# Mutating a nanobody against an Asgard DUF3303 protein

The target is a DUF3303 domain-containing protein from the Asgard group.

Target sequence: MFLIGGHPSFIVVWMTYAFIVFYRFQMMTPEQAGKAREFWDEFSKGSWPEHLKIIGDYKYAWGSDWSGFLLLETEDPQTFFEFWPIFRDKTRWYIDNTRTIIAVKREAKDWM

Starting nanobody, numbered sequentially: EVQLLESGGGEVQPGGSLRLSCAASGFTFSDSVMSWYRQAPGKQREWVSTITDIGVPIYAESVKGRFTISRDNAKNTLYLQMSSLRAEDTAVYYCATDDINGDDTYSLGPFYWGQGTLVTVKP

Backbone model:
Amino acid sequence: MFLIGGHPSFIVVWMTYAFIVFYRFQMMTPEQAGKAREFWDEFSKGSWPEHLKIIGDYKYAWGSDWSGFLLLETEDPQTFFEFWPIFRDKTRWYIDNTRTIIAVKREAKDWM
Amino acid sequence: EVQLLESGGGEVQPGGSLRLSCAASGFTFSDSVMSWYRQAPGKQREWVSTITDIGVPIYAESVKGRFTISRDNAKNTLYLQMSSLRAEDTAVYYCATDDINGDDTYSLGPFYWGQGTLVTVKP
Repeated sequence: MFLIGGHPSFIVVWMTYAFIVFYRFQMMTPEQAGKAREFWDEFSKGSWPEHLKIIGDYKYAWGSDWSGFLLLETEDPQTFFEFWPIFRDKTRWYIDNTRTIIAVKREAKDWM
Repeated sequence: EVQLLESGGGEVQPGGSLRLSCAASGFTFSDSVMSWYRQAPGKQREWVSTITDIGVPIYAESVKGRFTISRDNAKNTLYLQMSSLRAEDTAVYYCATDDINGDDTYSLGPFYWGQGTLVTVKP
């Protein structure tokens, strides 16, 4: 508990949650893969929640059976969990599986 | 085949408590991230709580301090202990998972839902 201005107060400590979302594509023809790329380009720009940041999209998770992974961050995990069923529903036609690793971003103070 | 079966719903007075259970099978439960969602009549399904494979809980703001999510990996069971229940908690509660490490090559989408269990908080 930190005192501000000599009065007791509660300081909300905001945490940044990270979501590492491994994804695996279904088998696709080159035409289907092109449509999936076009869909992703539109979906990630138009339908993506404002407070769920795409930090990166990494292809070829070599050493695994995964096609790639997304690195996402938010300070409000409710944004991710309310969005996730929508994401899976909209992408299941070309993504057959995902696996999500959930973490909290390490802050400089946590090393102390 | 992945199966999720919720139980423990019922009628309760405001301020009361209930414990929901979700029996899971068809995947490696101990490696999964498990969630509770709920859907009130006429409303969209909303997220309630998630517990990581190592037992770290995360809660929606509306239930923090009142609900406790837990898991028993030996019994392949997810729990939701609900206390200080309010009328707005009335909903069908669903167990869900998307992080299945088991082999289910026939699934087109790994996000799985149970059938739900009804919780009614009477006025």

All structures and effects here are predicted; none is measured.

## Trial 1: threonine in place of Ser107

Binder Ser107, in CDR3, grazes target Asp96. Is the threonine variant predicted to bind more strongly or more weakly than its parent, the best design so far?

Result: Neither; it binds about equally. Thr107 makes no lasting contact, and serine stays.

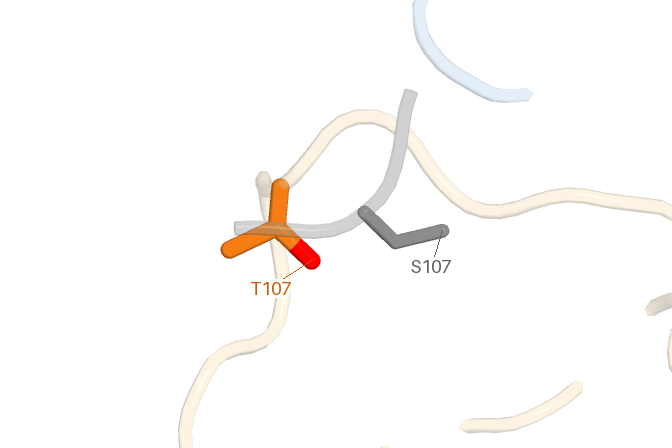
Threonine (orange) in place of Ser107 (gray), with no target residue (blue elsewhere) close enough to draw. Only one of the repeated predictions is pictured each time, with dashes for its possible hydrogen bonds; the discussion ignores those that don't recur across predictions.

## Trial 2: glutamate in place of Ile58

Binder Ile58, in CDR2, rests against target Tyr17 and Pro77. Does predicted binding go down with glutamate?

Result: Yes, sharply. No reliable pose emerges, probably because a charge suits this hydrophobic patch poorly. Isoleucine stays.

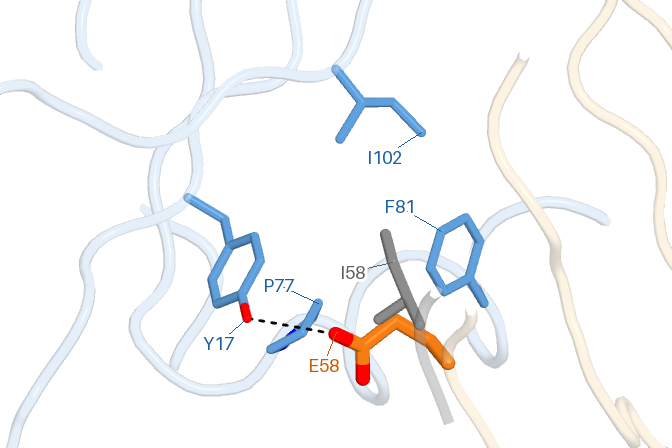
Glutamate in place of Ile58, with target Tyr17, Pro77, Phe81 and Ile102.

## Trial 3: phenylalanine in place of Thr50

Binder Thr50, in CDR2, meets Phe81 on a target helix. Is phenylalanine likely to strengthen binding?

Result: No, predicted binding is far weaker. The pose becomes uncertain, perhaps for lack of room for a ring. Threonine stays.

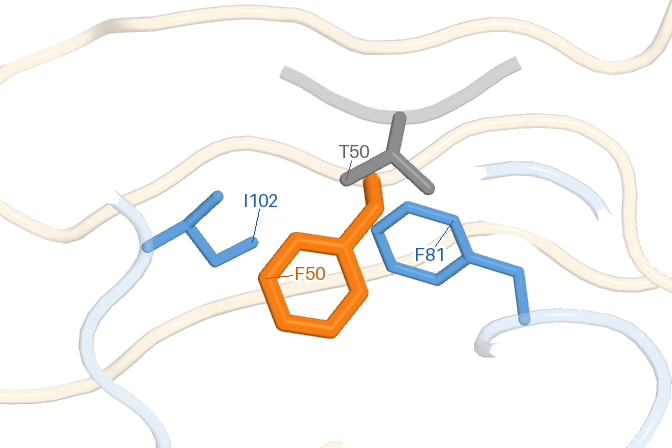
Phenylalanine in place of Thr50, with target Phe81 and Ile102.

## Trial 4: arginine in place of Ser107

Binder Ser107 brushes target Asp96. Does arginine make a stronger or weaker predicted binder?

Result: Neither; it roughly matches the parent. Arg107 forms no steady contact, even with the oppositely charged aspartate, and is not kept.

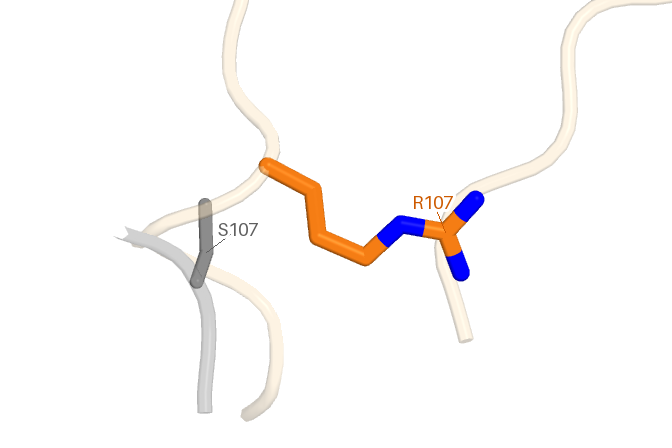
Arginine in place of Ser107, with the parent overlaid on the new pose.

## Trial 5: isoleucine in place of Thr52

Binder Thr52, in CDR2, lightly touches target Ile102. Does this mutation lower predicted binding?

Result: Yes, it does. With no dependable pose, contacts cannot explain why. Threonine stays.

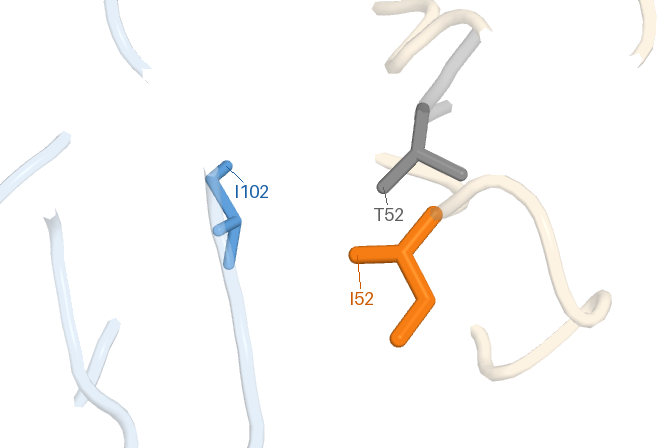
Isoleucine in place of Thr52, with target Ile102.

## Trial 6: isoleucine, tyrosine, aspartate and tyrosine in place of Thr50, Asp98, Gly109 and Phe111

Binder Thr50 touches target Phe81. In CDR3, Asp98 forms a salt bridge with target Arg88 and hydrogen bonds with Trp84 and Thr98. Binder Gly109 skims target Arg88, Arg92 and Asp96, while Phe111 lies against target Pro85 and Arg88. Is this combination likely to strengthen binding?

Result: No, predicted binding is far weaker. The pose is unreliable, no single mutation can be blamed, and none is kept.

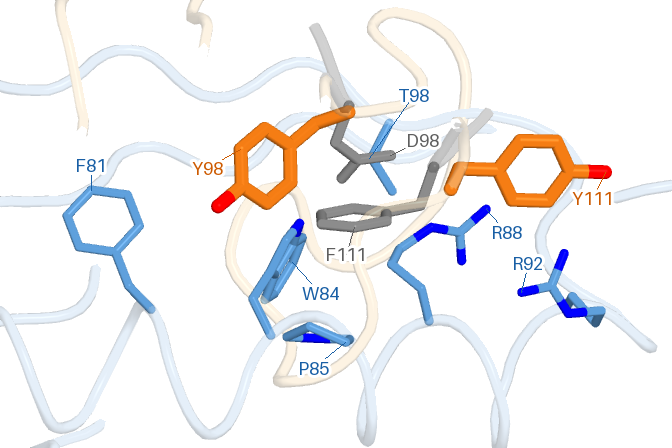
Tyrosines in place of Asp98 and Phe111, overlaid on the parent's pose, with target Trp84, Pro85, Arg88 and Thr98.

## Trial 7: alanine, threonine, methionine and tyrosine in place of Asp98, Ser107, Gly109 and Phe111

Binder Asp98 and Phe111 both engage target Arg88, while Ser107 and Gly109 make only glancing contacts. Is the variant a stronger or weaker predicted binder?

Result: A much weaker one. It has no trustworthy pose, and the four effects cannot be separated. The parent stands.

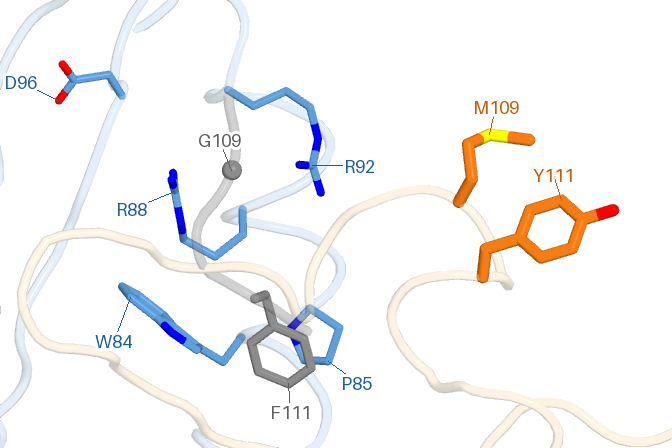
Methionine and tyrosine in place of Gly109 and Phe111, overlaid on the parent's pose, with target Pro85, Arg88, Arg92 and Asp96.

## Trial 8: valine in place of Phe111

The ring of binder Phe111 lies against target Pro85 and Arg88. Does predicted binding drop with valine?

Result: Yes, it drops. The pose is uncertain, possibly because the ring's packing is lost with nothing to compensate. The parent stands.

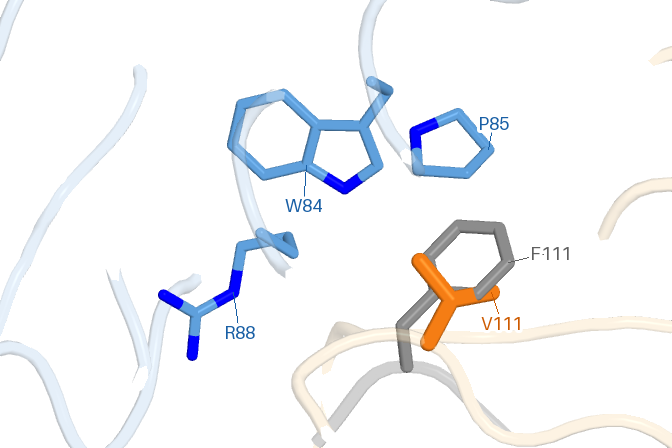
Valine in place of Phe111, with target Trp84, Pro85 and Arg88.

## Trial 9: glycine in place of Pro110

Binder Pro110, in CDR3, just reaches target Arg88. Is glycine likely to strengthen binding?

Result: Yes, predicted binding improves, and this variant becomes the parent. Gly110 also only grazes Arg88, so contacts do not explain the gain; a freer backbone may help the loop settle.

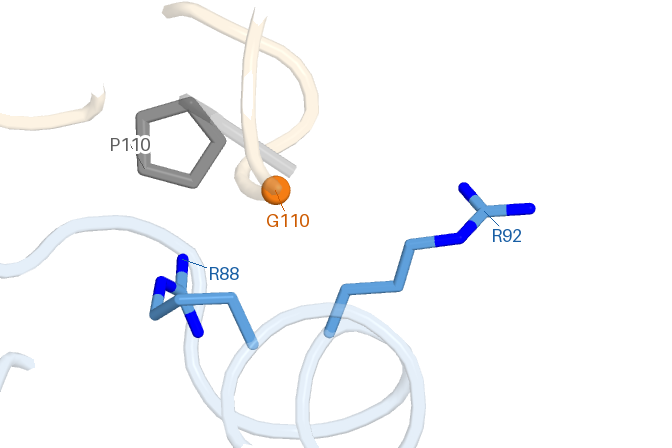
Glycine in place of Pro110, with the earlier binder overlaid on the new pose near target Arg88 and Arg92.

## Trial 10: isoleucine in place of Thr50

Binder Thr50 still meets target Phe81. Does isoleucine alone give a stronger or weaker predicted binder?

Result: A far weaker one, without a reliable pose. The site may need threonine's small size or its hydroxyl. Threonine stays.

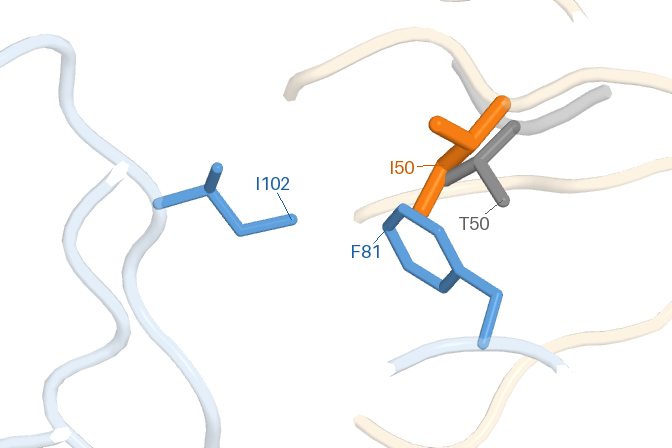
Isoleucine in place of Thr50, with target Phe81 and Ile102.

## Trial 11: methionine in place of Asp98

Binder Asp98 pairs with target Arg88, leans on Trp84 and hydrogen-bonds to Thr98. Does predicted binding fall with methionine?

Result: No, it rises, and Met98 is carried forward. It nestles among target Phe80, Phe81, Trp84 and Thr100, with a backbone hydrogen bond to Trp84. Binder Ile58 gains contact with target Ile102, and binder Asp99 with target Thr98. Filling this aromatic pocket with a flexible hydrophobic chain apparently outweighs the lost salt bridge.

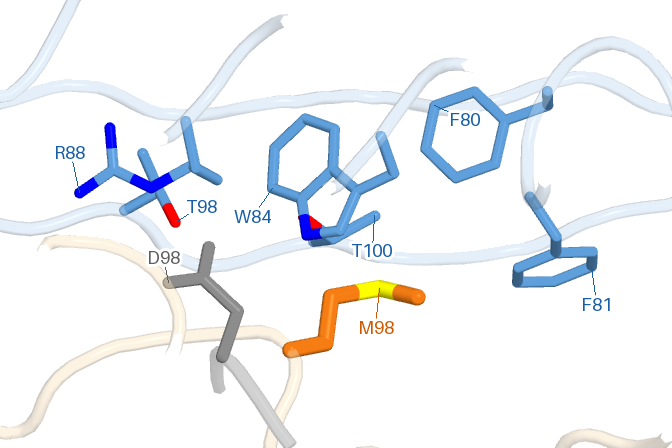
Methionine in place of Asp98, with target Phe80, Phe81, Trp84, Arg88 and Thr100.

## Trial 12: glutamate in place of Gly102

Binder Gly102, in CDR3, has no stable target contact. Is glutamate likely to strengthen binding?

Result: No, predicted binding weakens. Glu102 finds no partner, and binder Ile58 loses target Ile102, suggesting an indirect effect. The parent stands.

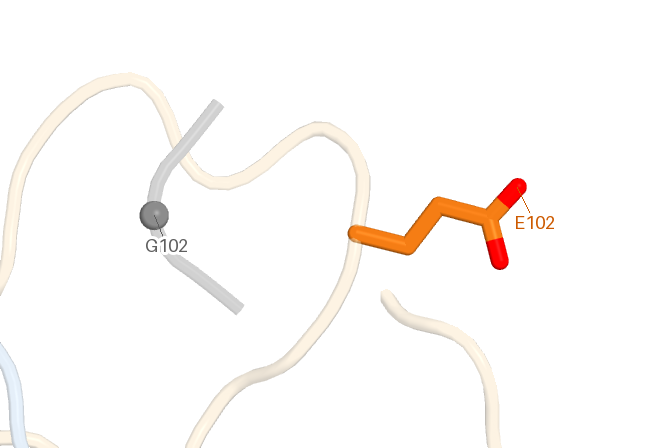
Glutamate in place of Gly102, with the parent overlaid on the new pose.

## Trial 13: isoleucine in place of Thr50, alongside Met98

Binder Thr50 now shares target Phe81 with Met98. Is the isoleucine variant predicted to be stronger or weaker in this setting?

Result: Far weaker again. The pose is uncertain, consistent with a cramped site. Threonine stays.

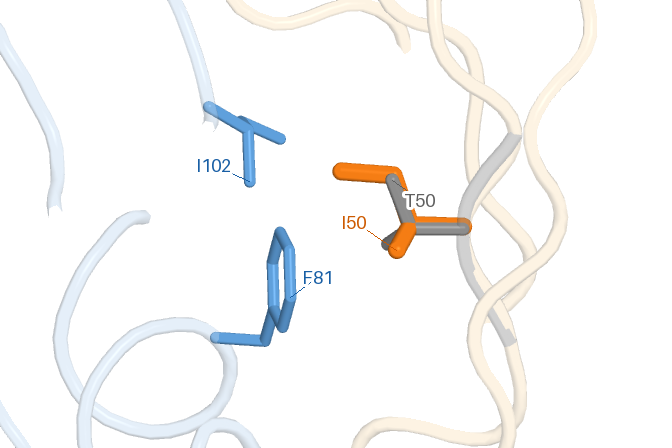
Isoleucine in place of Thr50, overlaid on the parent's pose, with target Phe81 and Ile102.

## Trial 14: threonine in place of Asp99

Binder Asp99, in CDR3, lies along target strand residues Thr98, Arg99 and Thr100, hydrogen-bonding to both threonines. Does this mutation reduce predicted binding?

Result: Yes, greatly. Thr99 holds no steady contact, and binder Ile58, Met98 and Phe111 also lose interactions. The carboxylate probably anchors the loop, and it stays.

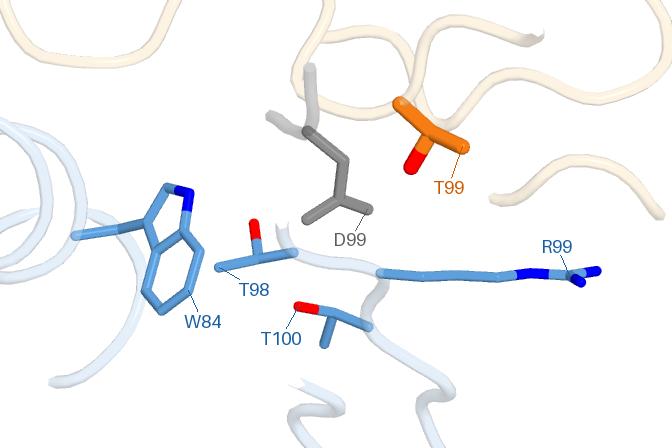
Threonine in place of Asp99, with target Trp84, Thr98, Arg99 and Thr100.

## Trial 15: tryptophan in place of Met98

Binder Met98 sits among target Phe80, Phe81, Trp84 and Thr100. Is tryptophan likely to strengthen binding?

Result: No, predicted binding is much weaker. Trp98 touches the same residues, but the pose shifts, costing the hydrogen bond to Trp84 and some packing by binder Ile58, Asp99 and Phe111. The rigid ring is probably too bulky. Methionine stays.

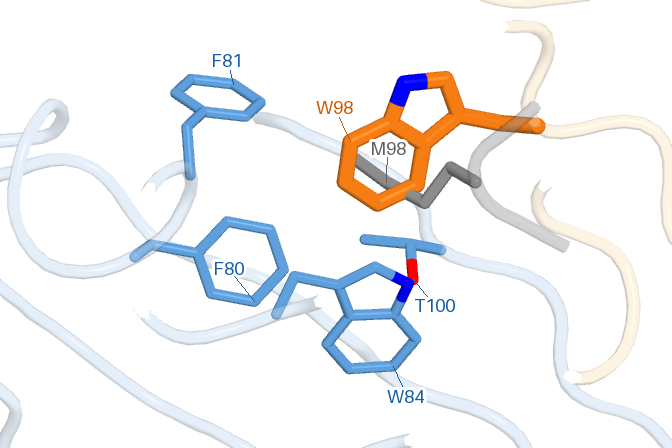
Tryptophan in place of Met98, with target Phe80, Phe81, Trp84 and Thr100.

## Trial 16: valine, glutamate, glutamate and aspartate in place of Ile100, Gly102, Tyr106 and Phe111

In the binder's CDR3, Ile100 grazes target Arg88, while Gly102 and Tyr106 lack steady contacts. Binder Phe111 rests on target Trp84, Pro85 and Arg88. Is this variant a stronger or weaker predicted binder?

Result: A stronger one, and all four mutations are kept. Glu102 forms salt bridges with target Arg88 and Arg92 and a backbone-to-backbone hydrogen bond with Asp96. Binder Val100 and Asp111 touch the target only faintly, and Glu106 has no lasting contact. Binder Gly110 and Tyr112 gain hydrogen bonds to target Arg92, and Tyr112 settles against Arg88, though binder Ile58 loses target Ile102.

Since Glu102 alone was unfavorable, the other mutations may reshape the loop so that it reaches the arginines. No single mutation can take the credit.

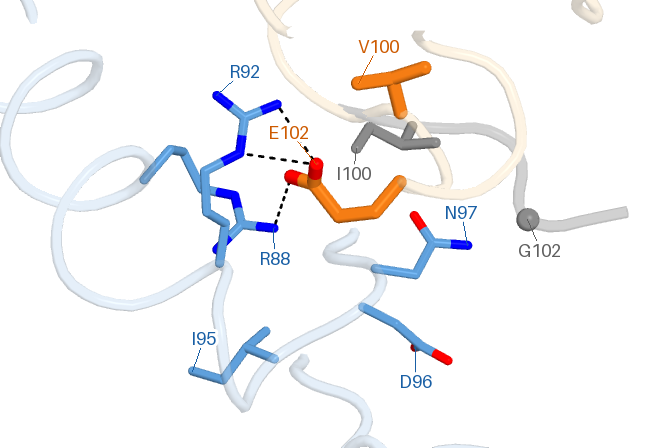
Glutamate and valine in place of Gly102 and Ile100, with the earlier binder overlaid on the new pose near target Arg88, Arg92, Asp96 and Asn97.

## What this target wants from a binder

The best design comes from trial 16 and is predicted to bind far better than the start, in a confidently modelled pose. It carries Met98, Val100, Glu102, Glu106, Gly110 and Asp111.

Final sequence: EVQLLESGGGEVQPGGSLRLSCAASGFTFSDSVMSWYRQAPGKQREWVSTITDIGVPIYAESVKGRFTISRDNAKNTLYLQMSSLRAEDTAVYYCATMDVNEDDTESLGGDYWGQGTLVTVKP

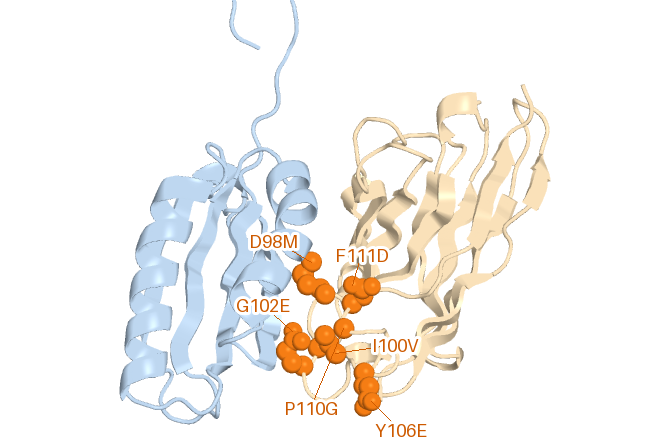
The final complex, with the target pale blue, the binder pale orange and mutated side chains as orange spheres.

The predictions favor close hydrophobic packing around target Phe81: flexible methionine at binder position 98, small threonine at 50 and nonpolar isoleucine at 58. Framework Tyr37, Trp47 and Trp113, never varied, cover the same helical surface. On the target's strands, the predictions favor binder Asp99 for hydrogen bonding and Thr52 beside target Ile102. Target Arg88 and Arg92 are met by binder Tyr112 and acidic Glu102, an arrangement seen only with the accompanying CDR3 mutations. Glycine is preferred to proline at binder position 110, while the changes tried at 107 matter little.

The predictions disfavor larger side chains at binder positions 50 and 52, glutamate at 58, tryptophan at 98 and threonine at 99. They also disfavor adding Glu102 or shrinking Phe111 to valine in isolation.